Nanobody designs against an ABC transporter ATP-binding protein

The nanobody covered a patch of the target formed by two helical stretches and the loops beside them, a surface that mixes acidic, polar and hydrophobic side chains. All structures and changes in binding described here were computed, and none has been checked by experiment.

Target sequence, possibly one domain of the protein: MDYSQSTYWIGGKTGLGFLEAIEKLKEALKTEGFGVLCDVDVQTLLKSKLGLDTSPYQILGTCNPQLSHQALDFEHDLGVLLPCNFIVYQKDEEIWIKAIDPVKMLSVVENPALDPISAQVKKKIEGVFSRIP

Starting nanobody: QVQLVESGGGLVQAGGSLRLSCAASGSTFSRYAIGWYRQAPGKQRDFLAVIGTSGSTAYADSVKGRFTISRDNAKNTAYLQMNSLKVEDTAVYYCAAKDTLVRGEIYWGQGTQVTVSS

Computed backbone of the complex, before any changes:
């Protein structure tokens, strides 16, 4: 998977199909100690709630429990920014996998004590992406 | 509102050790996450270490393995054990307290000088 990033996300394109990308992502998350806490099928939701036909789009809410506990121990209200979301979507026949950049996300708090945690989470997310073709 | 006073600074030779203390008063110490920072002349204040209300710790890469943060809530005191000191560790060292429950404010001590000679 080609690595790229923007203002608030890290990730890239995959050669995998949409469903295969979700399954591979879940496997890679587990190897880095992340669990999937929620899984939102946006396409199905928009069809059922609004009658709209849209492209495949998945949101995965993920958590590494040890890192989350440490972060909450330094900043109790941090749960308003958690969990760390991943997205998988199809656009123009391309499949993309992206995550929130945890350094950008936690920088909103303006608490330097979170910097080691955000760097560690980002390194683990990069490890997740390195396992995806 | 918490008040913090650092102590234990001084002159030490490179390779030596110092233990800094941060004594807190005026509020319940156990509700605060406690951090240590340092500032060399002309430089920005750098994060070094933090200890949370449940005892979780984290360290900046520059001091990991050499510095250890701890706390004693019964004494309202946090500590920074500094080993294998280098000339580059020369700075004013500050402790900081952040209320993890209600307020986002950070309270700072006045600092203690650490000078590492070669």
């Amino acid at each position: 998977m080609d690595y790229s990033q923007s203002t608030y996300w890290i990730g890239g394109k995959t050669g995998l199909g949409f469903l295969e990308a979700i399954e591979k992502l879940k496997e890679a998350l587990k190897t880095e100690g992340f669990g999937v806490l929620c899984d939102v099928d946006v396409q199905t939701l928009l069809k059922s709630k609004l009658g709209l036909d849209t492209s495949p789009y998945q949101i995965l809410g993920t958590c590494n429990p040890q890192l989350s506990h440490q972060a909450l121990d330094f900043e109790h209200d941090l749960g308003v920014l958690l969990p760390c979301n991943f997205i998988v979507y199809q656009k123009d026949e391309e499949i993309w996998i992206k995550a929130i950049d945890p350094v950008k996300m936690l920088s909103v708090v303006e608490n330097p004590a979170l910097d080691p945690i955000s760097a560690q989470v980002k390194k683990k997310i990069e490890g997740v992406f390195s396992r995806i073709p | 509102q918490v008040q913090l006073v650092e102590s234990g600074g001084g002159l030490v030779q490179a390779g030596g050790s110092l233990r800094l203390s941060c004594a807190a008063s005026g509020s319940t110490f156990s509700r605060y996450a406690i951090g240590w920072y340092r500032q060399a002349p002309g430089k920005q204040r750098d994060f070094l270490a933090v200890i949370g209300t449940s005892g979780s710790t984290a360290y900046a890469d520059s001091v990991k393995g050499r510095f250890t943060i701890s706390r004693d809530n019964a004494k309202n005191t946090a500590y920074l054990q500094m080993n294998s000191l280098k000339v580059e560790d020369t700075a004013v060292y500050y402790c900081a307290a952040k209320d993890t429950l209600v307020r986002g404010e950070i309270y700072w001590g006045q600092g203690t000088q650490v000078t590492v000679s070669s």

Numbering runs sequentially along each chain and follows no antibody scheme. One side of the target patch held His69, Gln70, Asp73, Phe74, Glu75, His76 and Asp77, and the other held Asn111, Pro112, Ala113 and Pro116. The nanobody met it with CDR2, CDR3 and the framework residues Tyr37 and Phe47. Each design added mutations to the template, meaning the best nanobody up to that point.

G52T sent computed binding sharply down. Gly52 in CDR2 had lain lightly against the target's Asp73 and Phe74, and with threonine no reliable complex could be modeled. The branched side chain probably lacked room, so the starting nanobody remained the template.

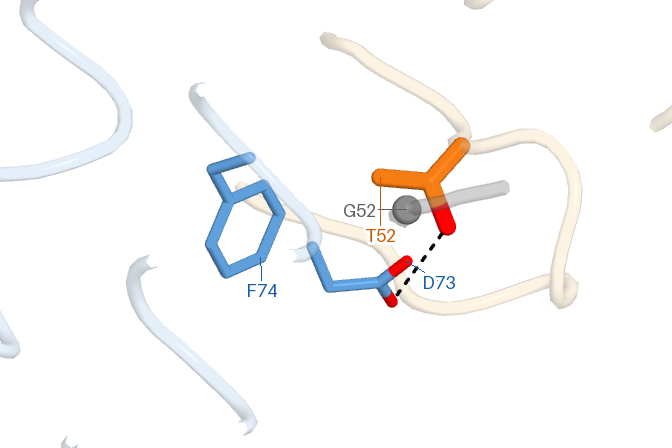
G52T beside the target's Asp73 and Phe74, with the old side chain gray, the new one orange and target residues blue. Dashes in these pictures mark polar contacts in a single prediction; the discussion ignores those that don't recur across predictions.

With S54L/V102H, computed binding went up. In CDR2, Leu54 exchanged serine's side-chain hydrogen bond to the target's Asp73 for packing against it, while keeping the backbone bond. In CDR3, His102 grazed the target's Asp77, where valine had made no lasting contact. Either could have helped, and both entered the template.

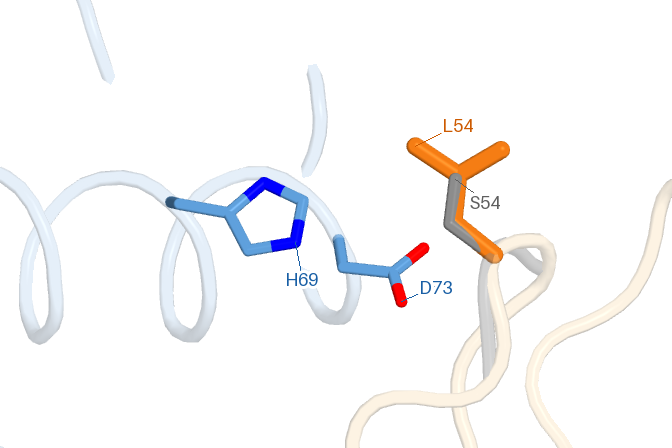
S54L with the target's His69 and Asp73.

A33N/T53P brought a steep fall in computed binding and was discarded. Ala33 in CDR1 had brushed the target's Phe74, and Thr53 in CDR2 had hydrogen-bonded to Asp73. The mutant had no dependable placement, and this design alone could not show which mutation was responsible.

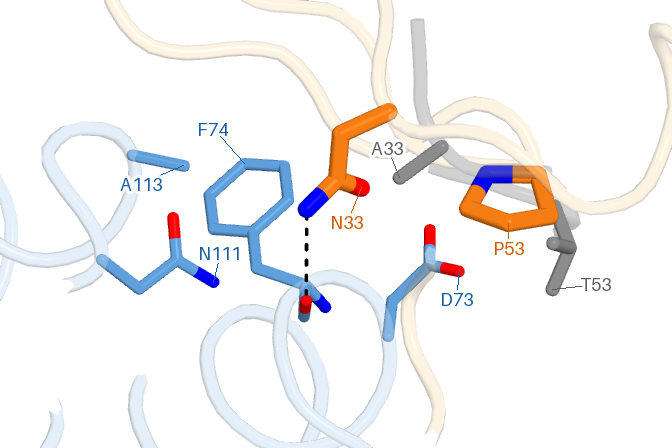
A33N/T53P with the target's Asp73, Phe74, Asn111 and Ala113.

L54F/S56N left computed binding about level. Both new CDR2 side chains reached the target's His69, Phe54 by packing and Asn56 by a hydrogen bond. Elsewhere, the nanobody's Tyr37 left Pro112, and its Gly55 and Thr100 lost backbone bonds to Asp73 and His76. Gains and losses may have canceled, and the template stood.

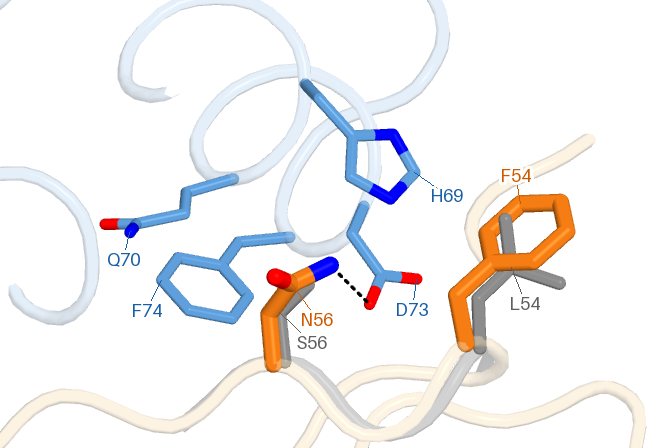
L54F/S56N with the target's His69, Gln70, Asp73 and Phe74.

After K98R, computed binding was essentially unchanged. Arginine preserved this CDR3 position's salt bridge to the target's Glu75 and added packing against Asn111. Either positive side chain appeared to serve, and lysine stayed.

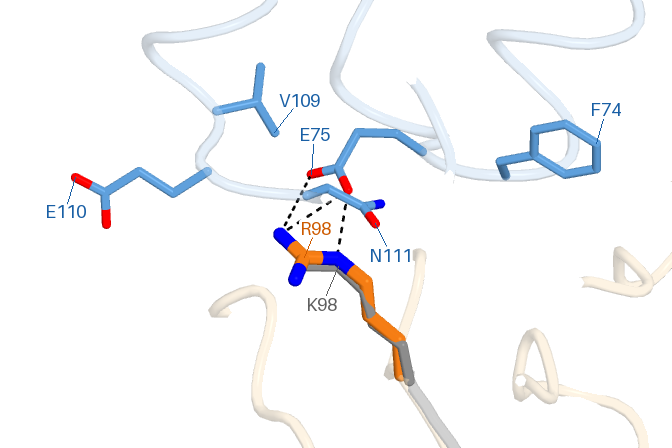
K98R with the target's Glu75 and Asn111.

T53P on its own raised computed binding and joined the template. Proline gave up threonine's hydrogen bonds to the target's Asp73 and rested against that residue instead. Its ring may have held CDR2 in a shape suited to the site. The result also pointed to A33N as the likely problem in the earlier pair, perhaps because asparagine was too large or polar beside Phe74.

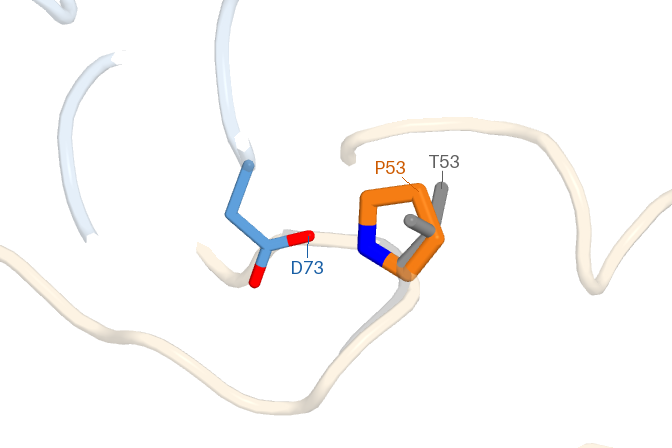
T53P beside the target's Asp73.

Computed binding for V50R/G55S dropped far below the template's. In CDR2, Val50 had sat against the target's Phe74 and Ala113, and the Gly55 backbone had bonded to Asp73. The mutant gave no trustworthy complex and was set aside. A long, charged arginine would plausibly fit that hydrophobic spot badly, although Ser55 may have contributed.

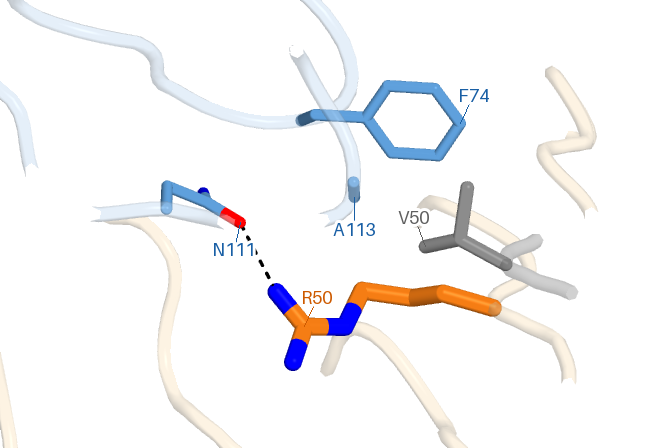
V50R with the target's Phe74, Asn111 and Ala113.

P53S/T100R lowered computed binding and was not kept. Ser53 restored hydrogen bonds to the target's Asp73. In CDR3, Arg100 hydrogen-bonded to His76 but lost threonine's packing on Phe74 and its backbone-to-backbone bond with His76. The new polar contacts apparently did not make up for those losses and the removal of proline.

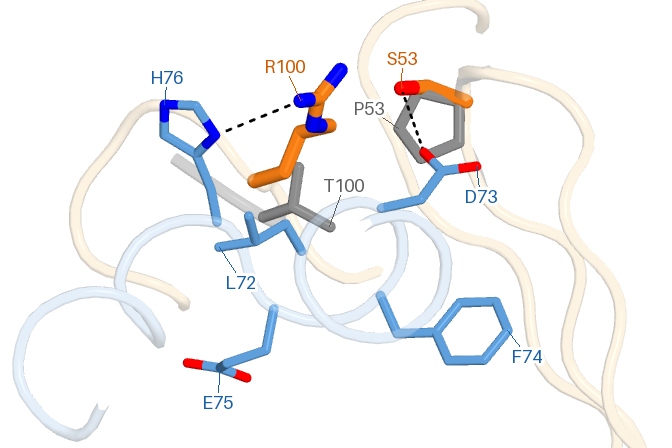
P53S/T100R with the target's Asp73, Phe74 and His76.

T57I made little difference to computed binding. Thr57 in CDR2 had only skimmed the target's Gln70 and Phe74, and isoleucine skimmed Phe74 alone. The side chain seemed peripheral, and threonine was retained.

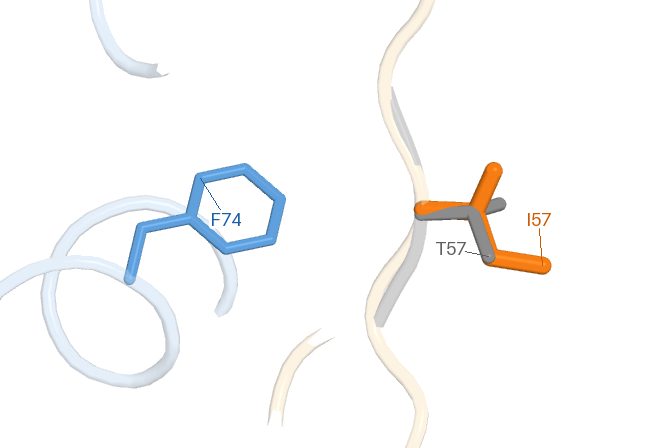
T57I near the target's Phe74.

G52F drove computed binding a long way down. Where the nanobody's glycine had fitted beside the target's Asp73 and Phe74, an aromatic ring yielded no credible bound arrangement. As with threonine, crowding was the likely cause, and Gly52 stayed.

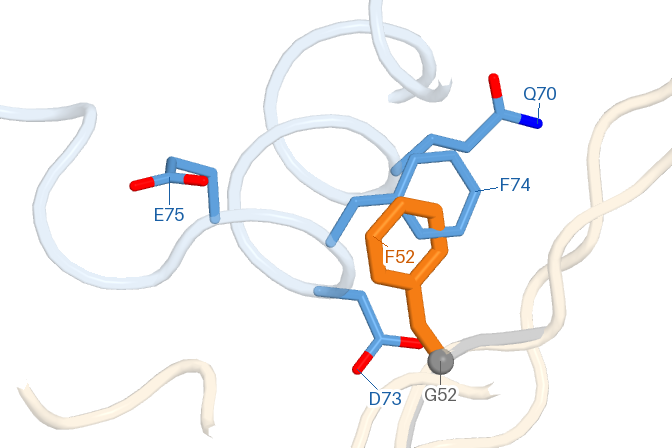
G52F laid onto the template's pose, with the target's Gln70, Asp73, Phe74 and Glu75.

Under S56Y/L101M, computed binding held roughly steady. Tyr56 added packing and a hydrogen bond to the target's His69 but lost serine's side-chain bond to Asp73. Met101 in CDR3 lay against His76, as leucine had. Reaching His69 again brought no net benefit, so the template was unchanged.

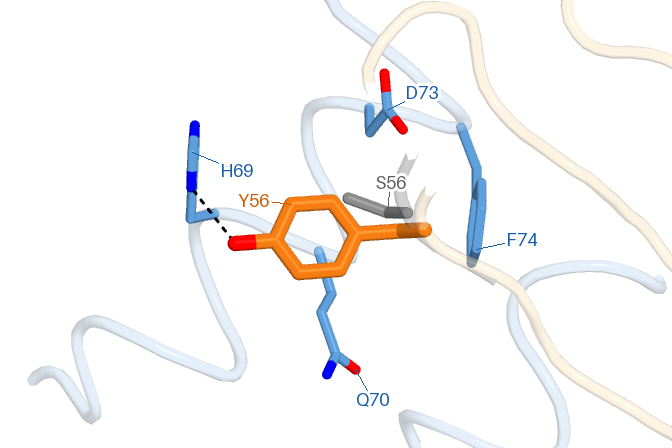
S56Y with the target's His69, Gln70, Asp73 and Phe74.

G52D/S56G produced a large decline in computed binding and was dropped. No convincing complex emerged. Aspartate at the nanobody's position 52 would put bulk and negative charge next to the target's Asp73, while Gly56 would remove a side chain that had engaged Gln70, Asp73 and Phe74. Both could have hurt.

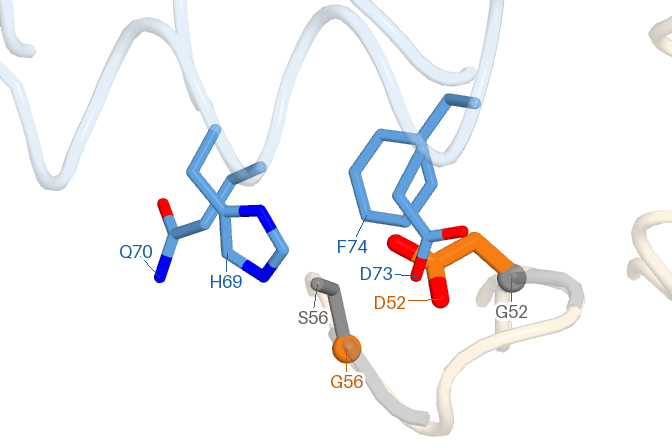
G52D/S56G laid onto the template's pose, with the target's His69, Gln70, Asp73 and Phe74.

L101I scarcely moved computed binding. Isoleucine leaned on the target's His76 just as leucine and methionine had, suggesting that this contact was indifferent to the exact hydrophobic shape. Leu101 remained.

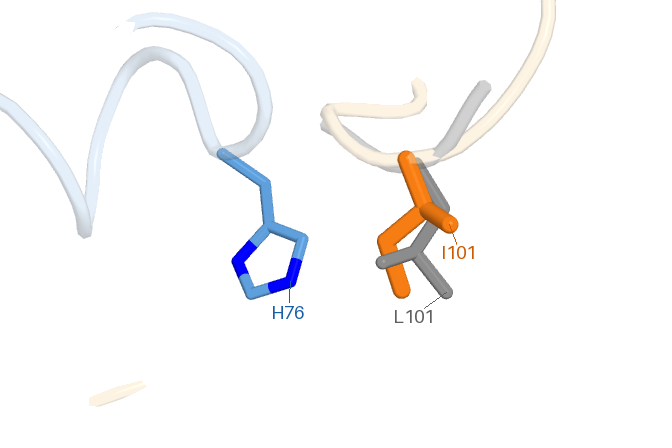
L101I beside the target's His76.

With G52A/T57L, computed binding fell heavily, and the pair was rejected. Ala52 pressed on the target's Asp73 and Phe74, while Leu57 only grazed Phe74. The nanobody's Ala58 gained contact with Ala113, but its Phe47 lost Ala113 and Pro116. Since isoleucine had been tolerated at 57, the likelier explanation was that even a methyl group at 52 shifted the nanobody on the surface.

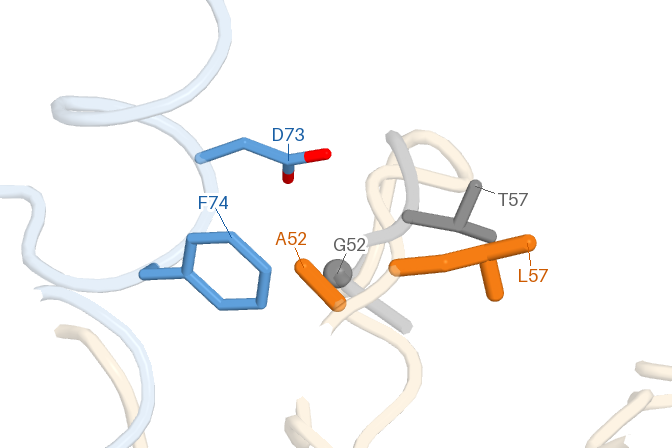
G52A/T57L with the target's Asp73 and Phe74.

T100P/R103G moved computed binding up, and both mutations were carried forward. Pro100 kept the packing on the target's Phe74 and the backbone bond with His76. Gly103 came lightly against Asp77, whereas arginine had held no stable contact. New backbone hydrogen bonds linked the nanobody's Thr57 to Gln70 and its His102 to Asp77. Proline's rigidity and glycine's freedom may have let CDR3 settle better, though their effects were not separated.

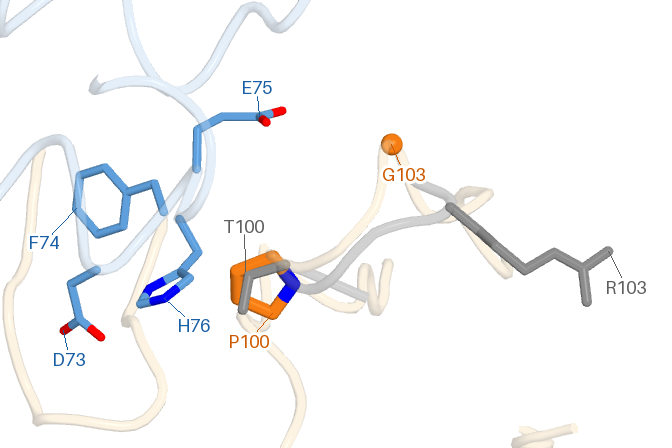
T100P/R103G with the target's Asp73, Phe74, Glu75 and His76.

Computed binding went down with G55R/K98H, which was not adopted. Arg55 kept the backbone bond to the target's Asp73. His98 hydrogen-bonded to Glu75 and packed against it, but the salt bridge was gone. Histidine is mostly uncharged at neutral pH, which could explain the decline, although replacing Gly55 may also have had a cost.

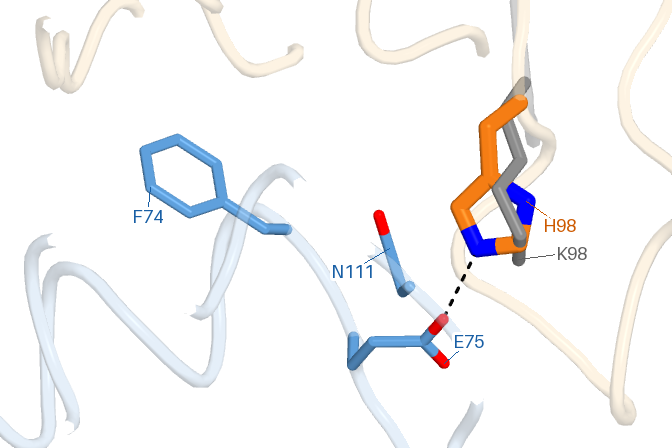
K98H with the target's Phe74, Glu75 and Asn111.

P53T/P100V cut computed binding severely, so both prolines stayed. Thr53 recovered its hydrogen bonds to the target's Asp73, while Val100 kept the backbone bond with His76 but lost Phe74. The nanobody's Thr57 and His102 also lost their bonds to Gln70 and Asp77. Both loops may have become less well organized.

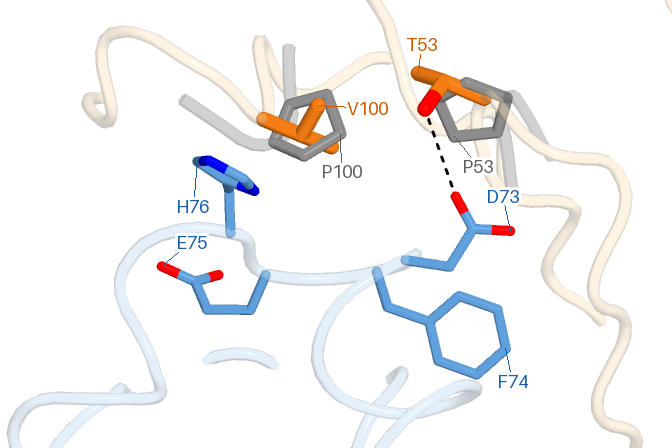
P53T/P100V with the target's Asp73, Phe74, Glu75 and His76.

Y59Q/P100L took computed binding far down and was discarded. In CDR2, Gln59 brushed the target's Pro116 much as tyrosine had. Leu100 still contacted Phe74 but lost the backbone bond with His76, and the nanobody's Tyr37, Thr57 and His102 lost their contacts with Pro112, Gln70 and Asp77. This suggested that proline had supplied loop shape as well as packing, though Y59Q was not tested alone.

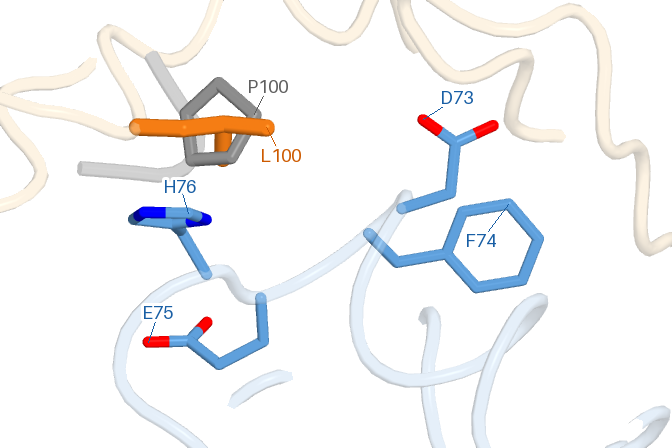
P100L with the target's Asp73, Phe74, Glu75 and His76.

The best design overall carried T53P/S54L/T100P/V102H/R103G. Its computed binding was far above that of the starting nanobody, and its interface was modeled with confidence.

Final nanobody: QVQLVESGGGLVQAGGSLRLSCAASGSTFSRYAIGWYRQAPGKQRDFLAVIGPLGSTAYADSVKGRFTISRDNAKNTAYLQMNSLKVEDTAVYYCAAKDPLHGGEIYWGQGTQVTVSS

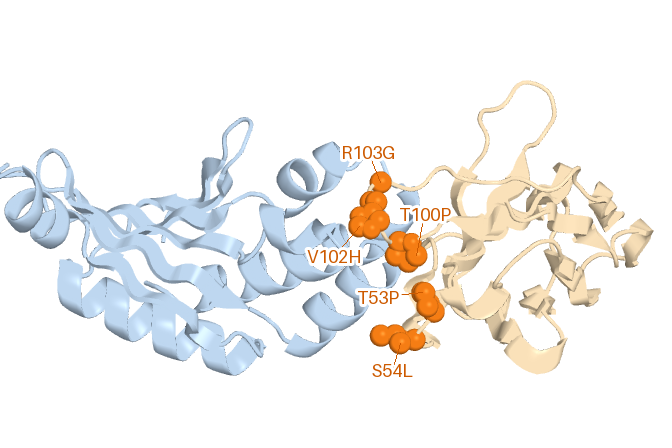
The whole final complex, with the target pale blue, the nanobody pale orange and the side chains that differ from the start as orange spheres.

The predictions favored a CDR2 fitted closely around the target's Asp73 and Phe74. That meant glycine at 52, proline at 53, a hydrophobic residue such as leucine at 54, and backbone hydrogen bonds from 54 through 56 to Asp73 and from 57 to Gln70. Ser56 was sufficient, as larger residues reaching His69 showed no advantage. The nanobody's Tyr37, Phe47, Val50 and Ala58 supplied hydrophobic cover for the target's Phe74, Pro112, Ala113 and Pro116.

In CDR3, the models favored lysine or arginine at 98 for the target's Glu75, proline at 100 against Phe74 and His76, and an aliphatic side chain or methionine at 101 on His76. His102 and Gly103 near Asp77 each arrived as part of a favorable pair. The changes to avoid were any side chain at 52 and replacement of either proline, and, less certainly, asparagine at 33, arginine at 50, substitution of Gly55 and loss of the positive charge at 98.